Redesigning a minibinder against ribosomal protein bS20

An arginine projecting from the target's last helix, with another arginine and a lysine one turn away, set the basic character of this site. The target was bS20, an RNA-binding protein of the bacterial small ribosomal subunit.

Target sequence: MANHKSALKRHRQSEKKRIRNTAVKSTIKTSIKGVRESINDNNAEEAALQLKKANTQLDKAVAKGVLHRNNASRKISRLTTAVNAISSK

The starting binder, 86 residues in three helices: SYTERLVMKFLNGEMSADEAIRLLEKELESVDSVIDRLDAQYFEVLSKPQSSRTKRRRIYLENKLDYLNEKAEEIDHALAFLRQFQ

Here is the predicted structure of the unmutated complex.
């Protein structure tokens, strides 16, 4: 219990940091939306550029503790698969 | 939230870290499956001519995806915490 009390405090502070970084989360959402819009335009070249920007923002979010690496990797994988679908025609 | 309840059960000694991780991994798989399904629907909506109907559907899916992505983020954060105690 004593060790868990310290662990609880660390967990709560980490959750607070994750939740409070609304600017970082907003940037991620905008970046993902940019990729999706490029896919909608069937513009493979623009979609690849937007994917690169989104990946950079996701990596930054991990470095800032806003996202865990596993979560960012799944988001990157989903976007990459979608972009590749229009590029491989 | 379900995720917070499991973390608290571990911290209160009511559940092992291994059991909490197992349950959260199962929940995360379920959440990710729904996200994949909604992403496919969102892509389908984007491929259609713009109308007020397709706009309403797009916004609905965006809101659902936002909610589910936040849930997945919460679960991943909790898993990273719990794995320190394995």
């Amino acid at each position: 219990m004593a060790n868990h009390k310290s662990a609880l405090k660390r967990h709560r502070q980490s959750e607070k940091k994750r939740i409070r970084n609304t600017a970082v989360k907003s940037t991620i959402k905008t970046s993902i939306k940019g990729v999706r819009e490029s896919i909608n335009d069937n513009n493979a070249e623009e979609a690849a550029l937007q994917l690169k920007k989104a990946n950079t923002q996701l990596d930054k979010a991990v470095a800032k503790g806003v996202l865990h690496r596993n979560n960012a990797s799944r988001k990157i994988s989903r976007l990459t698969t979608a972009v590749n679908a229009i590029s491989s025609k | 939230s379900y995720t917070e309840r499991l973390v608290m059960k571990f911290l209160n000694g009511e559940m092992s870290a291994d059991e909490a991780i197992r349950l959260l991994e199962k929940e995360l798989e379920s959440v990710d499956s729904v996200i994949d399904r909604l992403d496919a629907q969102y892509f389908e909506v984007l491929s259609k001519p713009q109308s007020s109907r397709t706009k309403r559907r797009r916004i609905y899916l965006e809101n659902k995806l936002d909610y589910l992505n936040e849930k997945a983020e919460e679960i991943d954060h909790a898993l990273a915490f719990l794995r320190q105690f394995q």

All structures here were predicted, and every change in binding was computed from them rather than measured.

Round 1 made the binder swaps S47R, E73R and D76M. S47 grazed target N40, E73 formed salt bridges with target K25 and K75, and D76 paired with target R74 while hydrogen-bonding to N71. The calculation strongly disfavored the variant and could not place it reliably. Removing two acids and adding two arginines probably suited this basic surface poorly.

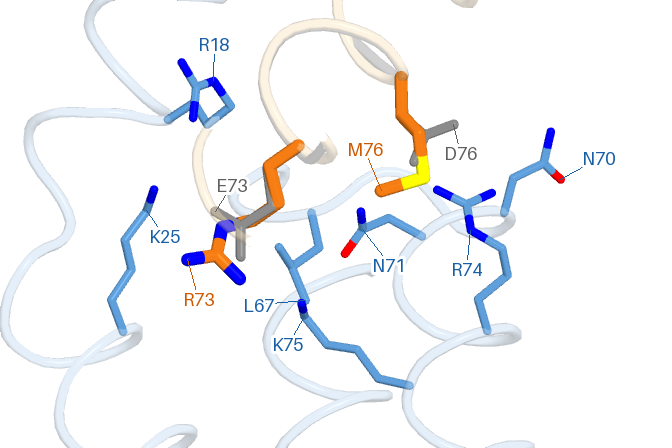
E73R and D76M laid onto the earlier pose, with old side chains gray, new ones orange, and target residues including K25, R74 and K75 blue. Each close-up shows one of several predicted models, with close polar atoms joined by dashes; some don't hold up in repeat predictions, and the text doesn't count them.

Round 2 tried K48Q, at a binder loop position with no lasting target contact. Predicted stability was essentially unchanged, and the starting design remained the incumbent. The glutamine found no partner either.

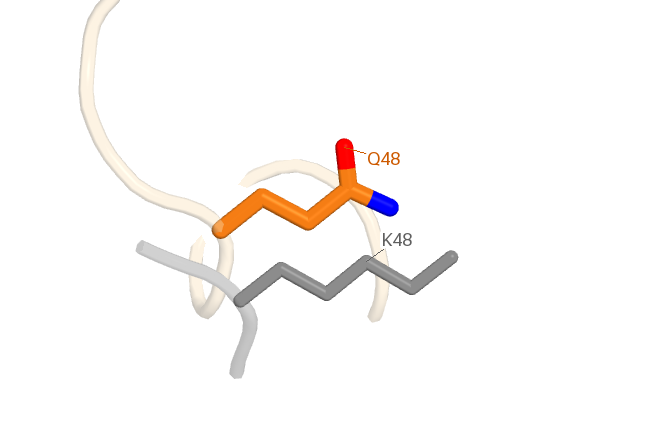
K48Q, with no target residue near enough to draw.

Round 3 combined F10R, L46F and N69Y. F10 brushed target H4, L46 lay against target R36 and N40, and N69 hydrogen-bonded to target K75. The set was predicted to destabilize the complex. Y69 reached target N71, K75 and R78, but F46 lost R36, and binder E73 and D76 lost their bonds to K75 and N71. Those losses may have outweighed the gains.

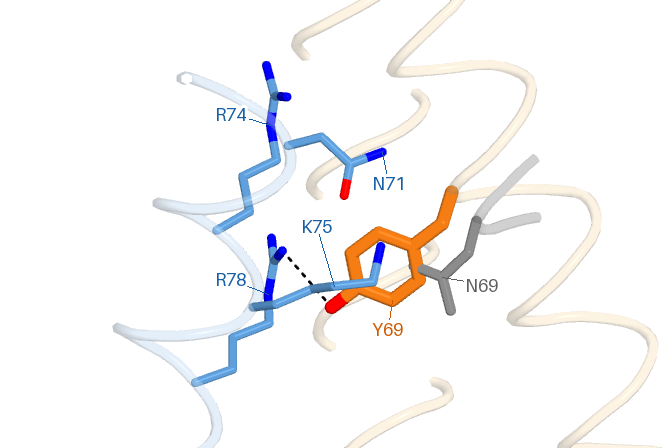
N69Y among target N71, R74, K75 and R78.

Round 4 paired N69H, at the same hydrogen bond to target K75, with R83Y, where the arginine skimmed target N70. The calculation favored the pair, and it became the incumbent. H69 kept the bond, Y83 had no steady partner, and binder D66 settled against target K29. Shedding a positive charge may have helped, but neither swap was tested alone.

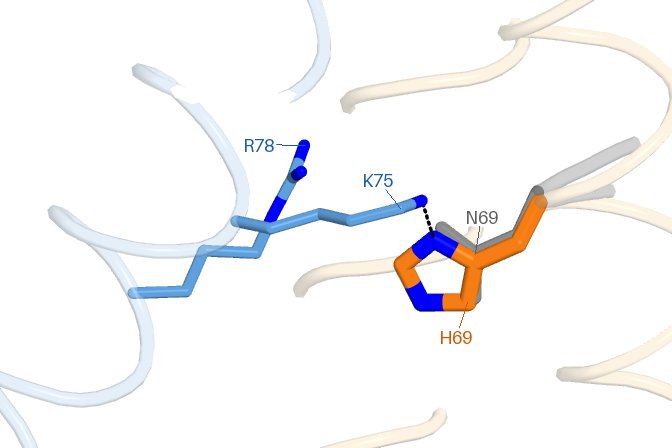
N69H beside target K75 and R78.

Round 5 brought L11I, E70Q and D76N. L11 rested on target H4 and L8, E70 paired with target K25, and D76 held target N71 and R74. A large destabilization was predicted. The binder adopted a different pose, with I11 and Q70 disengaged and N76 just reaching target T22, S26 and K29. Neutralizing two acids was the likely cause.

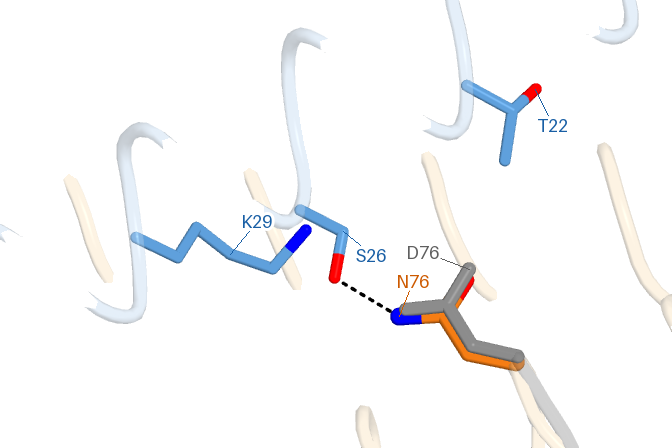
D76N near target T22, S26 and K29, with the old binder laid onto the new pose.

In round 6, F43I replaced a ring lying against target R36, I39 and A82. The swap was disfavored by the calculation. Isoleucine only grazed A82, and binder L46 and S47 lost backbone hydrogen bonds with target N40, suggesting that the shorter, branched side chain could not span the gap.

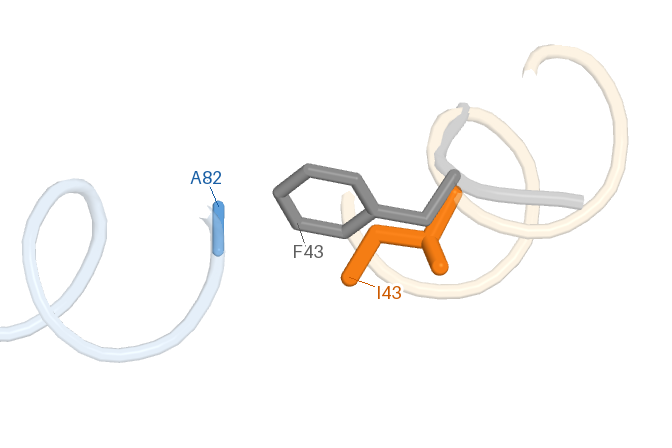
F43I near target A82, with the old binder laid onto the new pose.

Round 7 made D76N alone, at the acid bonded to target N71 and R74. This was predicted to destabilize the complex severely, and no reliable pose emerged. Asparagine is nearly the same size as aspartate, which pointed to the missing charge.

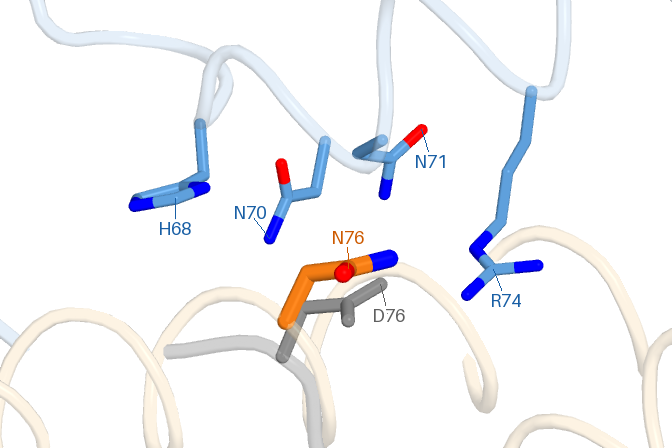
D76N with target H68, N70, N71 and R74.

Round 8 made L11I alone, at the leucine touching target H4 and L8. The calculation was indifferent, and the incumbent stayed. Isoleucine kept both partners and added target A7 and H11, while binder L46 and S47 lost contacts, perhaps an even trade. Together with round 7, this implicated D76N rather than L11I in round 5.

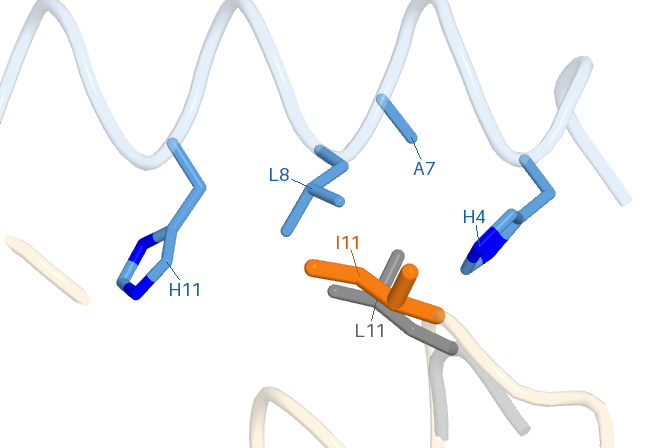
L11I against target H4, A7, L8 and H11.

With D76Y, round 9 put an aromatic ring in place of the aspartate that held target N71 and R74. It was heavily disfavored by the calculation. The binder again had no dependable placement, consistent with a need for negative charge in this region.

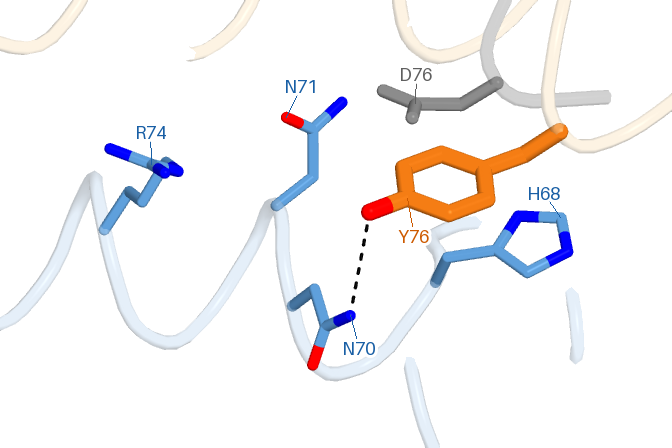
D76Y with target H68, N70, N71 and R74.

Round 10 combined F10P, D76I and F81H. F10 had no persistent contact, D76 engaged target N71 and R74, and F81 leaned on target A7 and H11. The trio was predicted to be strongly destabilizing, and its pose was uncertain. Losing the acid may have sufficed, although proline in a helix and a more polar ring at 81 could also have contributed.

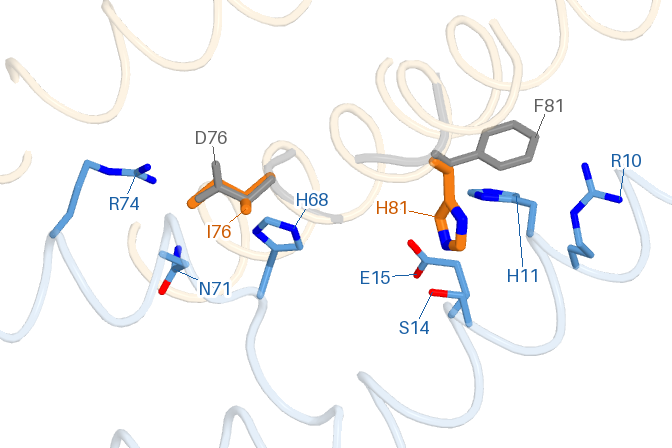
D76I and F81H laid onto the earlier pose, near target residues including H11, N71 and R74.

Round 11 tried R53E and R56K, at two arginines without steady target partners. Modelled stability hardly moved, and neither swap was kept. Both new side chains remained free of the target, so making the binder more negative away from the interface apparently offered little.

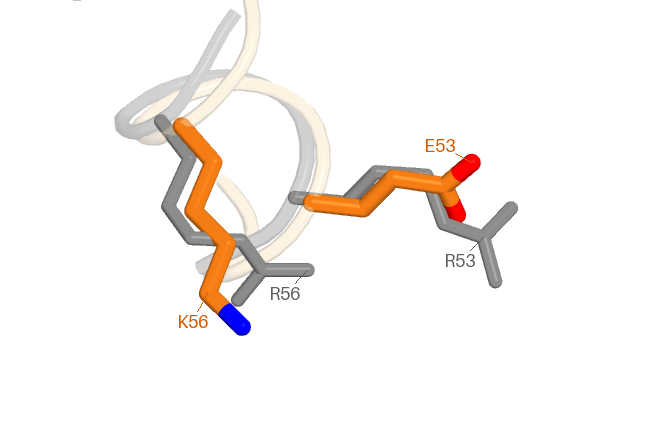
R53E and R56K, with no target residue within drawing range.

Round 12 joined L11I, D76Y and H77D. L11 touched target H4 and L8, D76 held target N71 and R74, and H77 hydrogen-bonded to target S14 and lay against R18. The combination was predicted to stabilize the complex, and all three swaps entered the incumbent. In a shifted pose, Y76 met target H68, I11 contacted target H4, L8 and H11, and D77 lightly touched target R18 and K25. Target R74 gained binder I35 and D36 as partners.

Alone, L11I had been neutral and D76Y very costly, so context mattered. D77 may have replaced the charge lost next door and allowed the binder to reseat, though its own contacts were sparse and H77D was never isolated.

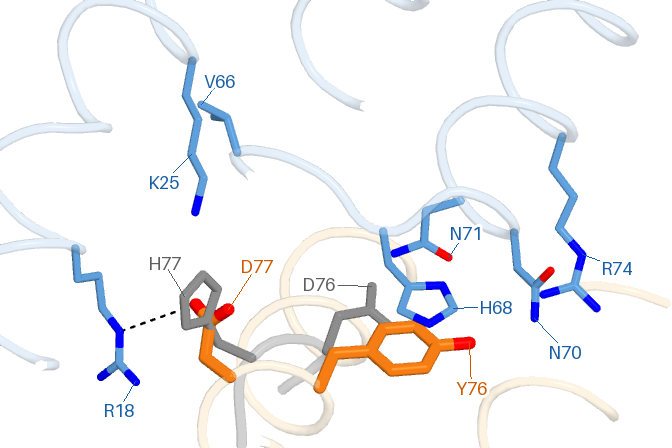
H77D and D76Y with target residues including R18, K25, H68 and R74.

Round 13 made D32N, L65V and D66L. D32 and D66 formed salt bridges with target R74 and R36, respectively, and L65 lay against target R78. The calculation disfavored this by a wide margin. N32 and V65 still touched the same arginines and L66 met target K29, but packing apparently could not replace the ion pairs.

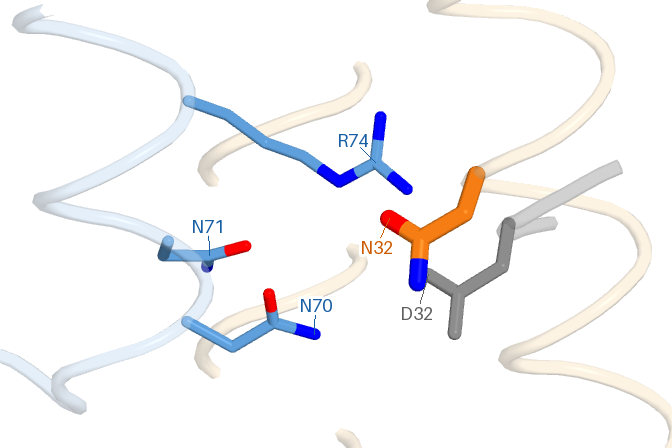
D32N beside target N70, N71 and R74.

In round 14, I11M altered the contact with target H4, L8 and H11, while D39T replaced the acid paired with target R78. The two were predicted to destabilize the complex. The pose shifted, leaving M11 against target A7, L8 and H11 and T39 scarcely reaching R78. Binder D32 picked up R78, but D36 lost target R74. Disturbed charge pairing was a plausible cause, though the methionine could not be cleared.

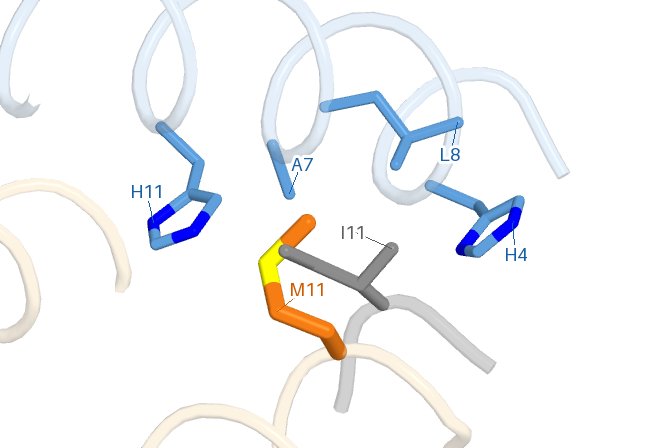
I11M against target H4, A7, L8 and H11.

Round 15 paired E73K with Y76M. E73 touched target L67 and hydrogen-bonded to N71 and the backbone of H68, the histidine on which binder Y76 rested. The pair was sharply disfavored by the calculation. The binder moved, putting K73 against target R18 and M76 against target L67 and H68, and binder D32 lost its bridge to target R74. Lysine cannot accept hydrogen bonds as glutamate does, which may have helped dislodge the helix.

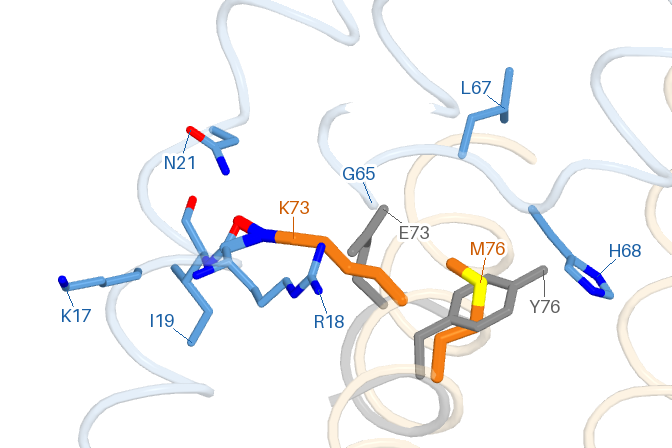
E73K and Y76M near target R18, L67 and H68, with the old binder laid onto the new pose.

Round 16 tested H69D. The histidine hydrogen-bonded to target N71 and R78 and lay against R74 and K75. The calculation favored the aspartate, which was carried forward. D69 retained a backbone hydrogen bond with target N71 and formed salt bridges with both K75 and R78. A compact acid probably matched these two cations better than a mostly neutral ring.

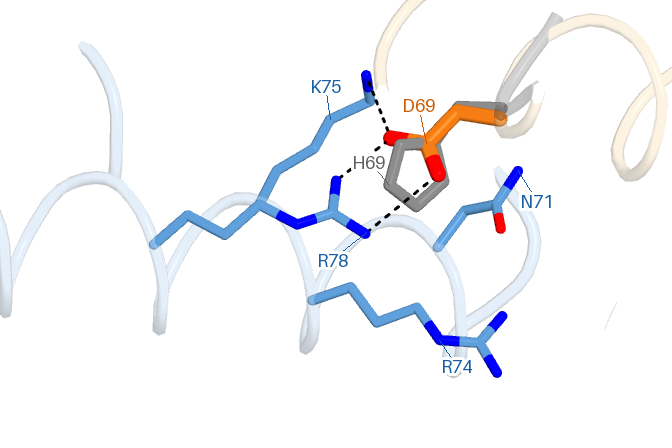
H69D among target N71, R74, K75 and R78.

Round 17 combined K55E, at a lysine resting on target N40, with D69Y, at the acid bridging target K75 and R78. The complex was predicted to be greatly destabilized. E55 had no steady contact, while Y69 spread across target N71, R74, K75 and R78. The lost salt bridges were the likeliest explanation, with an unknown share from K55E.

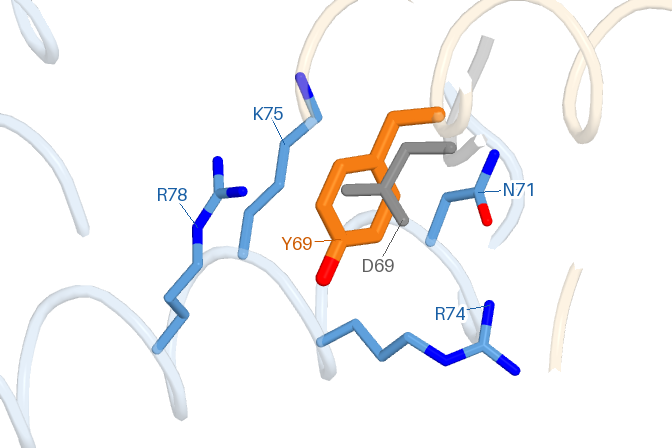
D69Y among target N71, R74, K75 and R78.

The best design was therefore the incumbent from round 16, which the calculation favored far above the start. Relative to the starting binder it carried L11I, N69D, D76Y, H77D and R83Y, and its interface was predicted with confidence.

Final sequence: SYTERLVMKFINGEMSADEAIRLLEKELESVDSVIDRLDAQYFEVLSKPQSSRTKRRRIYLENKLDYLDEKAEEIYDALAFLYQFQ

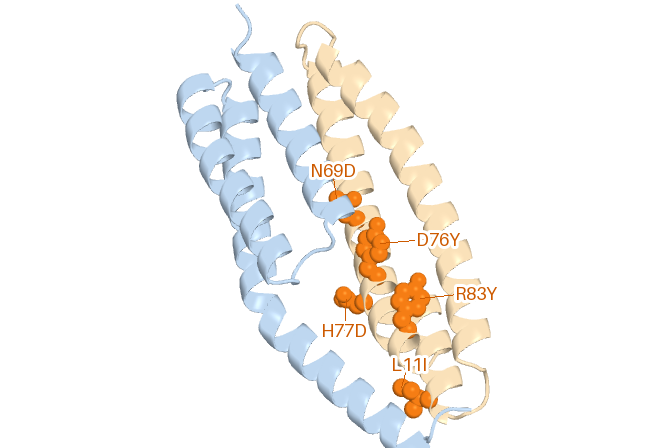
The final complex, with the target pale blue, the binder pale orange, and side chains that differ from the start as orange spheres.

Above all, the predictions favored acids placed directly against the target's basic side chains. In the final model, binder D32 and D36 paired with target R74, D39 with target R78, E62 and D66 with target R36, and E70 with target K29. Binder D69, bridging target K75 and R78, was the only gain traced to a single swap. Binder E73 supplied hydrogen bonds to target H68 and N71.

Around those charges, the predictions favored hydrophobic and aromatic packing. Binder F10, I11, F81 and F85 covered the target's N-terminal stretch, with leucine and isoleucine about equal at 11 when compared directly. Binder Y42, F43, L46 and L65 covered the patch formed by target R78, T81 and A82, and phenylalanine had been preferred to isoleucine at 43 in the earlier pose.

The calculations argued against neutralizing or reversing interface acids without compensation, and neither variant with tyrosine at 69 was favored. At binder positions 76 and 77, every variant lacking an acid fared much worse, and tyrosine at 76 was favored only when it arrived with D77 and I11.